# Nanobody design against a DUF35 domain-containing protein

This site on a DUF35 domain-containing protein from Pseudomonadota poses a problem of mixed chemistry. Acidic side chains lie among exposed hydrophobic ones, with an arginine close by, so a binder has to cover nonpolar surface while accommodating charges of both signs.

Target sequence: MFVKQCEWISKDALEAMLTIGDTETQCVAFCHPCHMNVGDMLLEPVLAISIKNVAKMAAGSQPYVLRIDDGFVYEILAEVASVEKSLVVAGEITIELDDVLPGDINVGDMISFSCGRLDVIS

Starting nanobody (VHH): QLQLVESGGGLVQAGGSLRLSCTASGSVRKMGWFRQGPGKEREFVASIWWRSGRTYYADSVKGRFTISRDNAKNTLYLQMNSLKSEDTAVYYCAAEARSSTLPGDWHWGKGTRVTVSS

Folding the sequences together gives this model.
């Protein structure tokens, strides 16, 4: 995952909106503090905040990362990679949830959820 | 509405130390310190993610300042060591409420003044 575009909200406050992706996927994330430049590689998971409506999905469900109405909200279907670290994977995107997963969720489960926005940690 | 109350500012000599505190009245996702020096724009100093404890610093303060939190007291701290005259500023506590999803939607304290004399 690489930074494709950086739009500063406030450079002195180090607040930016980043367009990040690879050849097939792209998402828009908030970054603060932002020390990233176009072309930089993400070395940390993308953070999903304000998690809602976590649900188990059928095994073999197709992952997705869907941006809602060109806003900040995302609808995500992903495979649980770590319960302890709250990590999920959708295709080539690793996402950390800024919340504890429900107690009956295990590694390998497919889950769907919404989040209020995505953040890049830098 | 989220309230932030800072304390700990004052006058200190260069090379000295000072500790700032900020207590939040509600649930936060992220807290941080910003500062505004005379005739300058407000700039980022340090931040901490509340759940994970992950910390971030402006380059100008790395190695000298340490941000921390006490989850039980809902209180943010900034330990400032090896202070320099260029650290003179009003220091603002800032927080992102867990209820907010807007990028950059900080709640701000009223600020506490730090003056570093030579």
């Amino acid at each position: 995952m690489f930074v494709k575009q950086c739009e500063w909200i406030s450079k002195d406050a180090l607040e930016a909106m980043l367009t990040i992706g690879d050849t097939e996927t792209q998402c828009v994330a908030f970054c603060h503090p932002c020390h990233m430049n176009v072309g930089d590689m993400l070395l940390e998971p993308v953070l999903a905040i304000s998690i809602k409506n976590v649900a188990k999905m059928a095994a073999g469900s197709q992952p997705y990362v869907l941006r809602i109405d060109d806003g900040f909200v995302y609808e995500i279907l992903a495979e649980v990679a770590s319960v302890e670290k709250s990590l999920v994977v959708a295709g080539e995107i690793t996402i950390e949830l800024d919340d504890v997963l429900p107690g009956d969720i295990n590694v390998g489960d497919m889950i769907s959820f919404s989040c209020g926005r995505l953040d890049v940690i830098s | 509405q989220l309230q932030l109350v800072e304390s700990g500012g004052g006058l200190v000599q260069a090379g000295g130390s000072l500790r700032l505190s900020c207590t939040a009245s509600g649930s936060v996702r992220k807290m941080g310190w910003f500062r505004q020096g005379p005739g300058k724009e407000r700039e980022f100093v340090a931040s901490i993610w509340w759940r994970s404890g992950r910390t971030y610093y402006a380059d100008s303060v790395k190695g000298r300042f340490t941000i921390s939190r006490d989850n039980a007291k809902n209180t943010l701290y900034l330990q400032m060591n090896s202070l320099k005259s260029e650290d003179t500023a009003v220091y603002y506590c800032a927080a992102e409420a867990r209820s907010s999803t807007l990028p950059g939607d900080w709640h701000w304290g009223k600020g506490t003044r730090v003056t570093v004399s030579s």

All structures here are computed, and every statement about binding rests on a prediction of the interface, not a measurement. Residues are numbered sequentially along each chain, without an antibody scheme. Each trial modifies the working design, the best so far, and is compared with it.

Trial 1. P103N greatly reduces predicted binding. The binder's proline rests against target M17, F30, F72 and R117, a largely nonpolar patch. A polar amide probably suits that patch poorly, although the variant cannot be placed reliably enough to read its contacts.

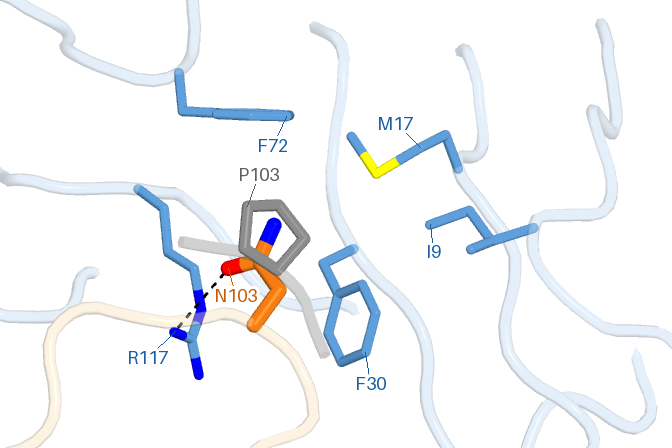
P103N, with the old side chain in gray, the new one in orange, and target I9, M17, F30, F72 and R117 in blue. These views use one predicted model apiece and draw its polar contacts as dashes; a bond that most other predictions lack is treated as absent in the text.

Trial 2. K30R and W49R together improve predicted binding. Like the lysine, binder R30 hydrogen-bonds to target H32; it gives up the bond to that residue's backbone, but lies against F30 and H32, near the like-charged R117. Binder R49 keeps the tryptophan's contacts with target L47 and D119 and adds a salt bridge to D119. That charge pairing may help, but neither substitution is tested alone. Both are carried forward.

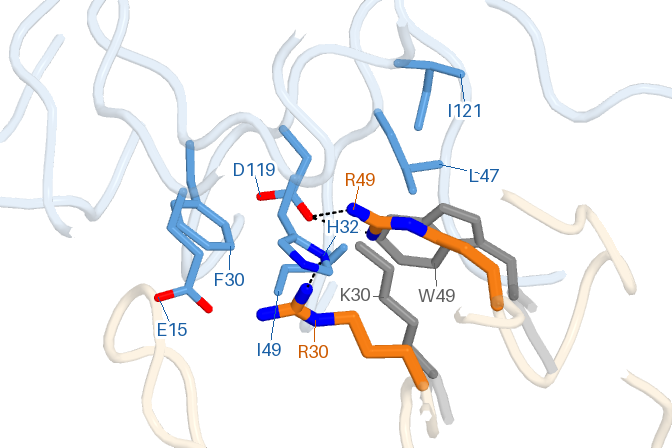
K30R and W49R, with target F30, H32, L47 and D119 among the residues shown.

Trial 3. With W50I, predicted binding is improved. Neither side chain makes lasting contact with the target, so the effect is presumably indirect. Among the shifts elsewhere, neighboring binder R49 gains contact with target I121 and moves clear of the positive charge of R117. I50 joins the working design.

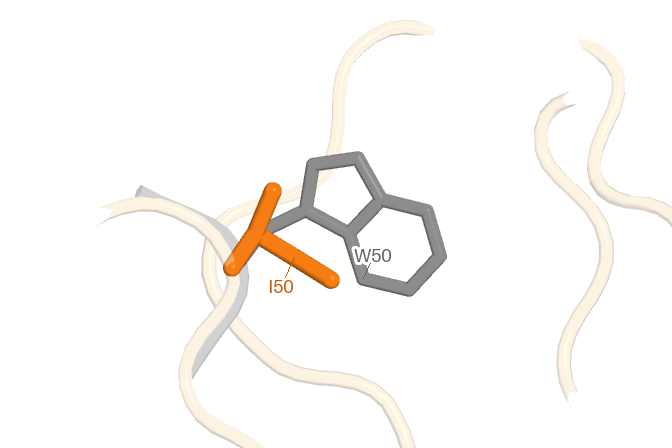
W50I, with no target residue near enough to be drawn.

Trial 4. R98S leaves predicted binding essentially unchanged. Serine gives up the salt bridge to target D98, while binder R51 forms one with target D99, which may compensate. The working design keeps R98.

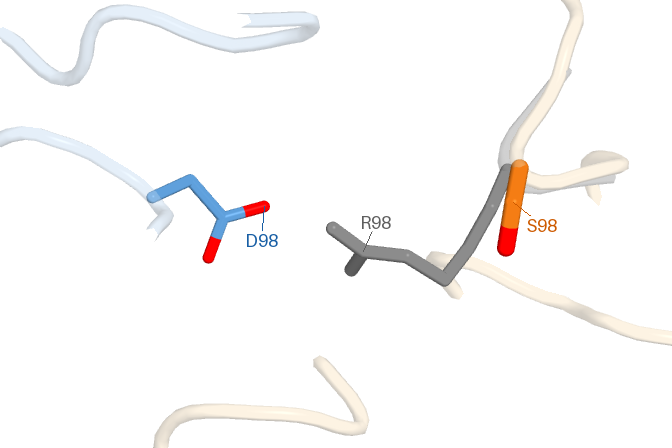
R98S beside target D98.

Trial 5. R29S reduces predicted binding. The arginine lies along target I49 and pairs with D98, whereas serine only grazes D98. Those lost interactions apparently outweigh any relief from removing a positive charge near target R117.

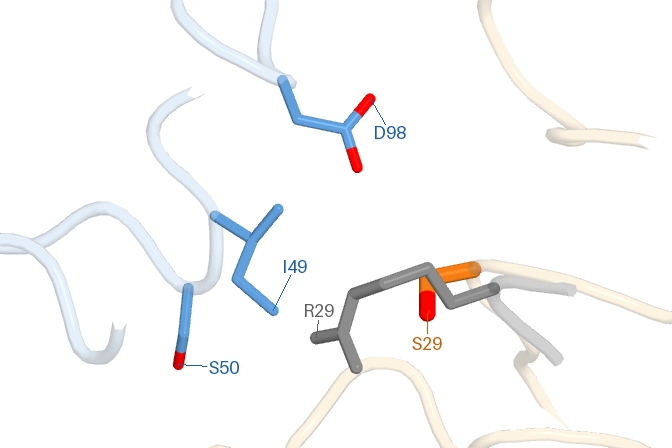
R29S with target I49, S50 and D98.

Trial 6. After Y56L, predicted binding is reduced. The tyrosine sits against target P33, while leucine only brushes H32, P33 and S122. Other contacts rearrange, and binder F44 loses its backbone hydrogen bond to target D12. A flat aromatic ring probably fits against the proline better than a branched chain does.

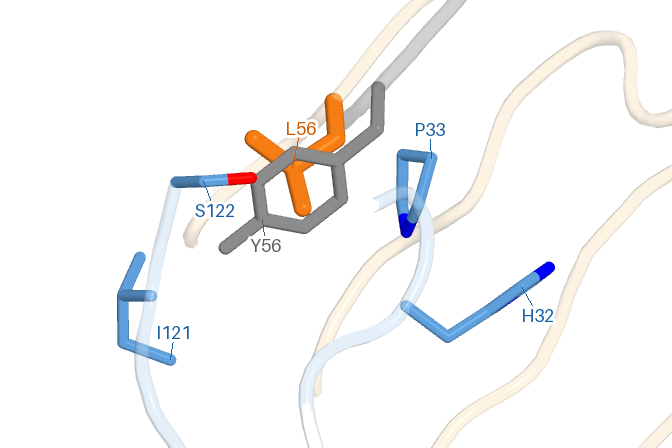
Y56L with target H32, P33, I121 and S122.

Trial 7. P103H brings a large reduction in predicted binding. Histidine still reaches target M17, F30 and F72 but loses the proline's contact with R117, and new polar contacts elsewhere do not rescue the design. Proline's compact shape or its restraint on the binder's loop may be what is missing.

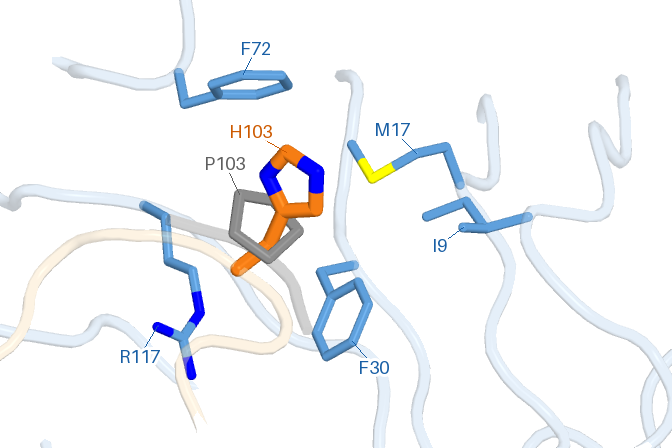
P103H among target I9, M17, F30, F72 and R117.

Trial 8. With R49Y, predicted binding is sharply reduced. Tyrosine retains contact with target L47 but loses both the contact with I121 and the salt bridge to D119. This suggests that the position needs a positive charge as well as nonpolar bulk.

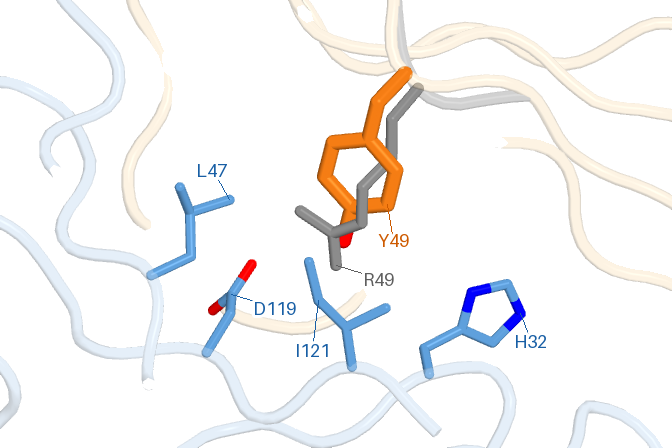
R49Y with target H32, L47, D119 and I121.

Trial 9. For R54S, predicted binding is about the same. The salt bridge to target E96 disappears with no lasting contact in its place, and binder R49 slips off target I121. The bridge may be worth little, as is common for ion pairs exposed to water. R54 stays.

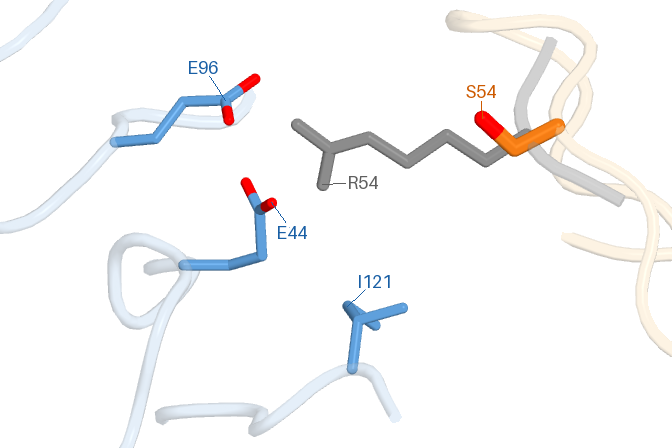
R54S with target E44, E96 and I121.

Trial 10. R29K greatly reduces predicted binding. Lysine keeps contact with target I49 and adds a hydrogen bond to S50, but it loses the D98 salt bridge while remaining near R117. Binder P103 also loses contact with R117. Positive charge alone seems insufficient: arginine's longer reach and forked tip may be needed to engage the aspartate.

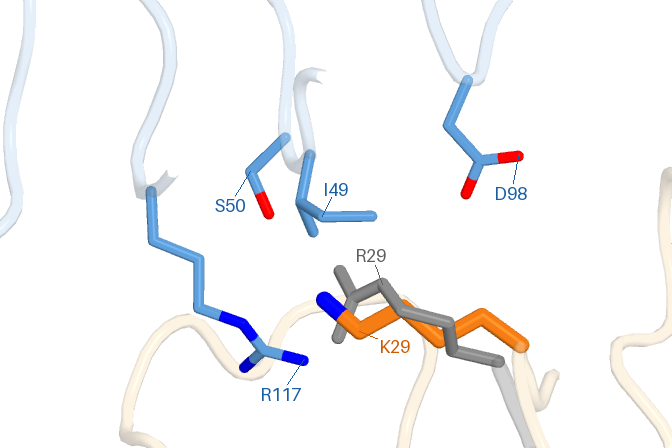
R29K with target I49, S50, D98 and R117.

Trial 11. E96S in the binder leaves predicted binding much reduced. The glutamate forms a salt bridge with target R117, which a short, neutral serine cannot replace. That loss is a plausible cause, but the variant's modelled placement is too uncertain to confirm it.

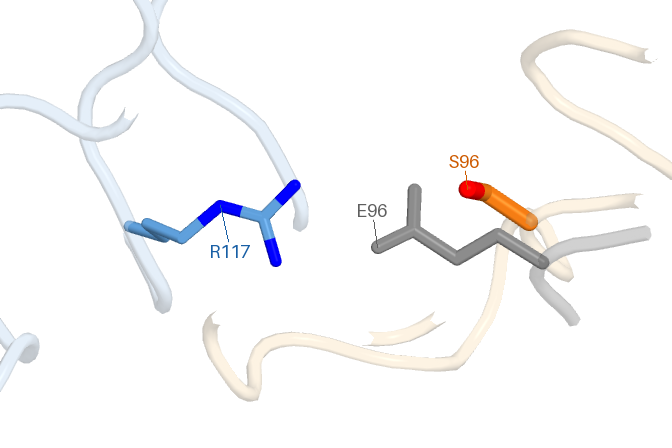
Binder substitution E96S beside target R117.

Trial 12. With P103Y, predicted binding is greatly reduced. Tyrosine touches target I9 and F30 but leaves M17, F72 and R117. Binder T101 also loses contact with target G116, and binder L102 loses its backbone hydrogen bond to R117. The large ring probably displaces this stretch of loop.

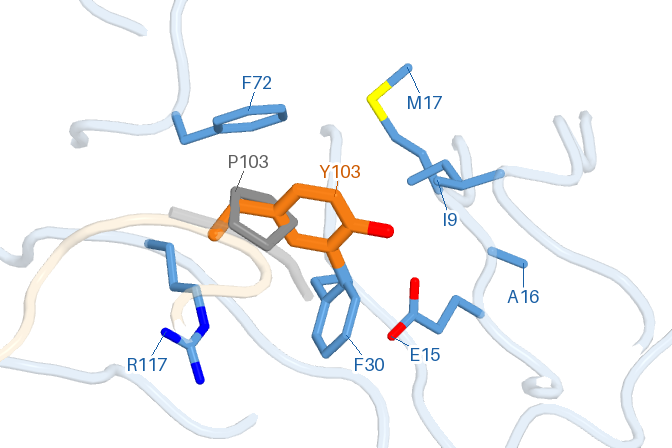
P103Y with target residues including I9, M17, F30, F72 and R117.

Trial 13. The binder substitution E96Y strongly reduces predicted binding. Tyrosine hydrogen-bonds to target E15 and leans on F30, but target R117 loses both its salt bridge and its bond to the backbone of binder L102. Since small and large neutral replacements both fare badly, the negative charge is probably what matters.

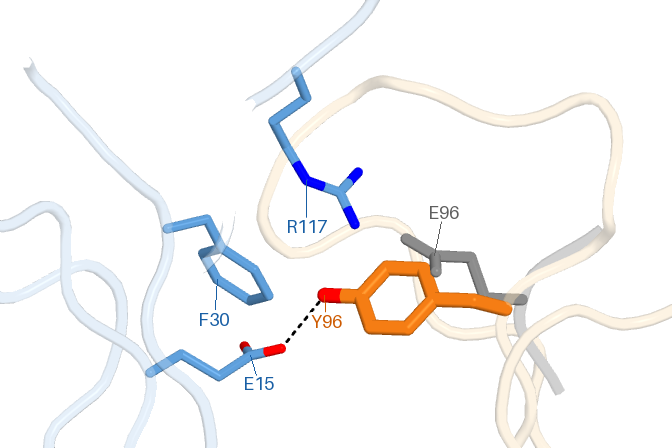
Binder substitution E96Y with target E15, F30 and R117.

Trial 14. S52N improves predicted binding. Neither residue contacts the target consistently, but nearby salt bridges shift: binder R54 switches from target E96 to E44, and binder R49 releases target D119. These changes do not clearly explain the gain. N52 is carried forward.

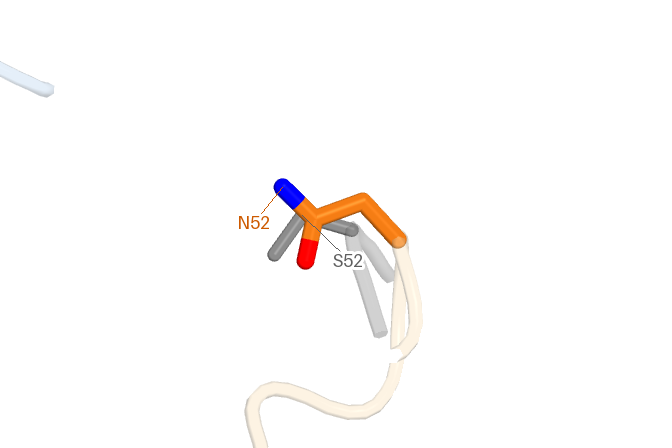
S52N, with no target residue within drawing distance.

Trial 15. Following R30Q, predicted binding is reduced. In the working design, R30 now forms a salt bridge with target D119 and a hydrogen bond to the backbone of H32. Glutamine makes only glancing contact with H32. Binder R49 takes over D119 but leaves target L47, which suggests that one arginine cannot cover both roles.

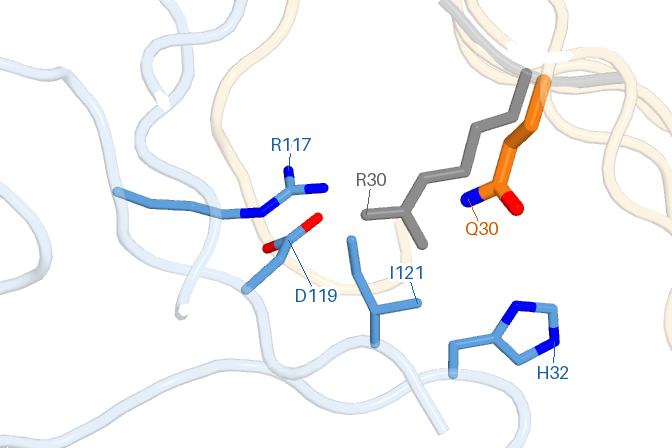
R30Q with target H32, R117, D119 and I121.

Trial 16. R30G and R54K, made together, reduce predicted binding. Glycine loses the links to target H32 and D119, while lysine preserves the salt bridge to target E44. The contacts point to position 30 as the likelier cause, though this trial does not separate the two.

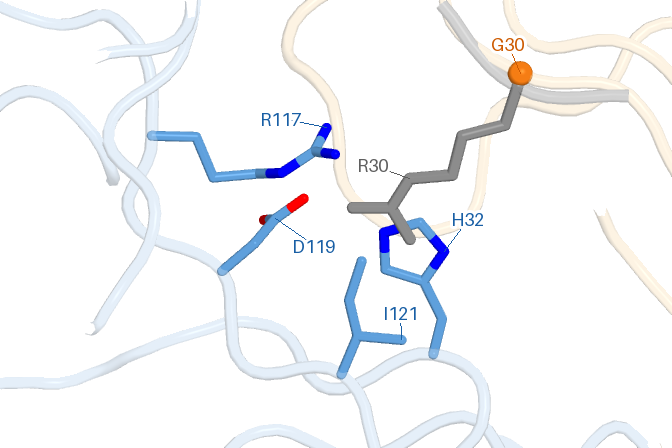
R30G with target H32, R117, D119 and I121.

Trial 17. With R49K, predicted binding is reduced. At this stage the arginine rests on target L47 and bridges to target E96 and D98. Lysine loses these interactions and merely skims target H32, V120 and S122. Arginine's broad guanidinium group seems better able to span the acidic pair.

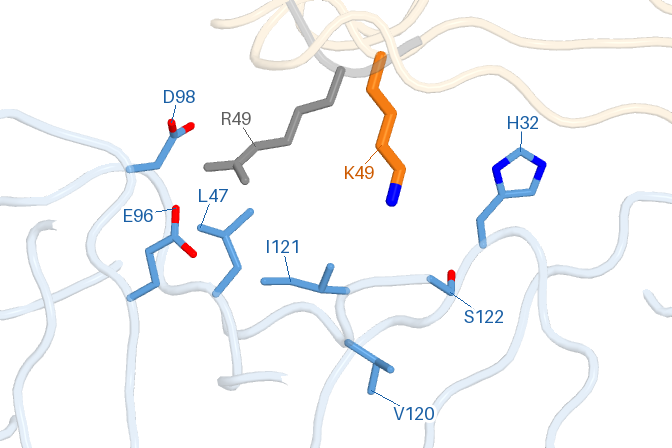
R49K with target residues including H32, L47, E96, D98, V120 and S122.

The best design overall carries K30R, W49R, W50I and S52N. Its predicted binding is greatly improved over the start, and its interface is modelled with confidence.

Final sequence: QLQLVESGGGLVQAGGSLRLSCTASGSVRRMGWFRQGPGKEREFVASIRIRNGRTYYADSVKGRFTISRDNAKNTLYLQMNSLKSEDTAVYYCAAEARSSTLPGDWHWGKGTRVTVSS

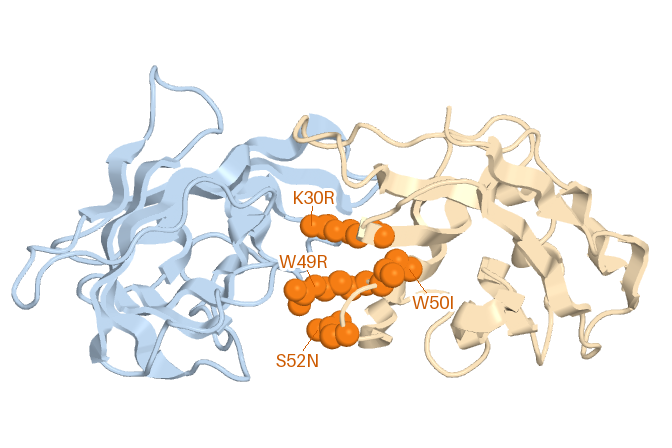
The whole final complex, with the target in pale blue, the binder in pale orange, and side chains that differ from the start as orange spheres.

Against this target, the predictions favor arginines at binder positions 29, 30 and 49, facing the acidic target residues E96, D98 and D119. They also favor glutamate at binder position 96 to pair with target R117, proline at 103 against target M17, F30 and F72, and tyrosine at 56 against target P33. Isoleucine at binder position 50 and asparagine at 52 are preferred without lasting contacts of their own, whereas the arginines at 54 and 98 each appear dispensable where tested.

The substitutions to avoid, by these predictions, are lysine at binder position 29 or 49, neutral residues at 29, 30, 49 or 96, leucine at 56, and polar or bulky replacements for the proline at 103.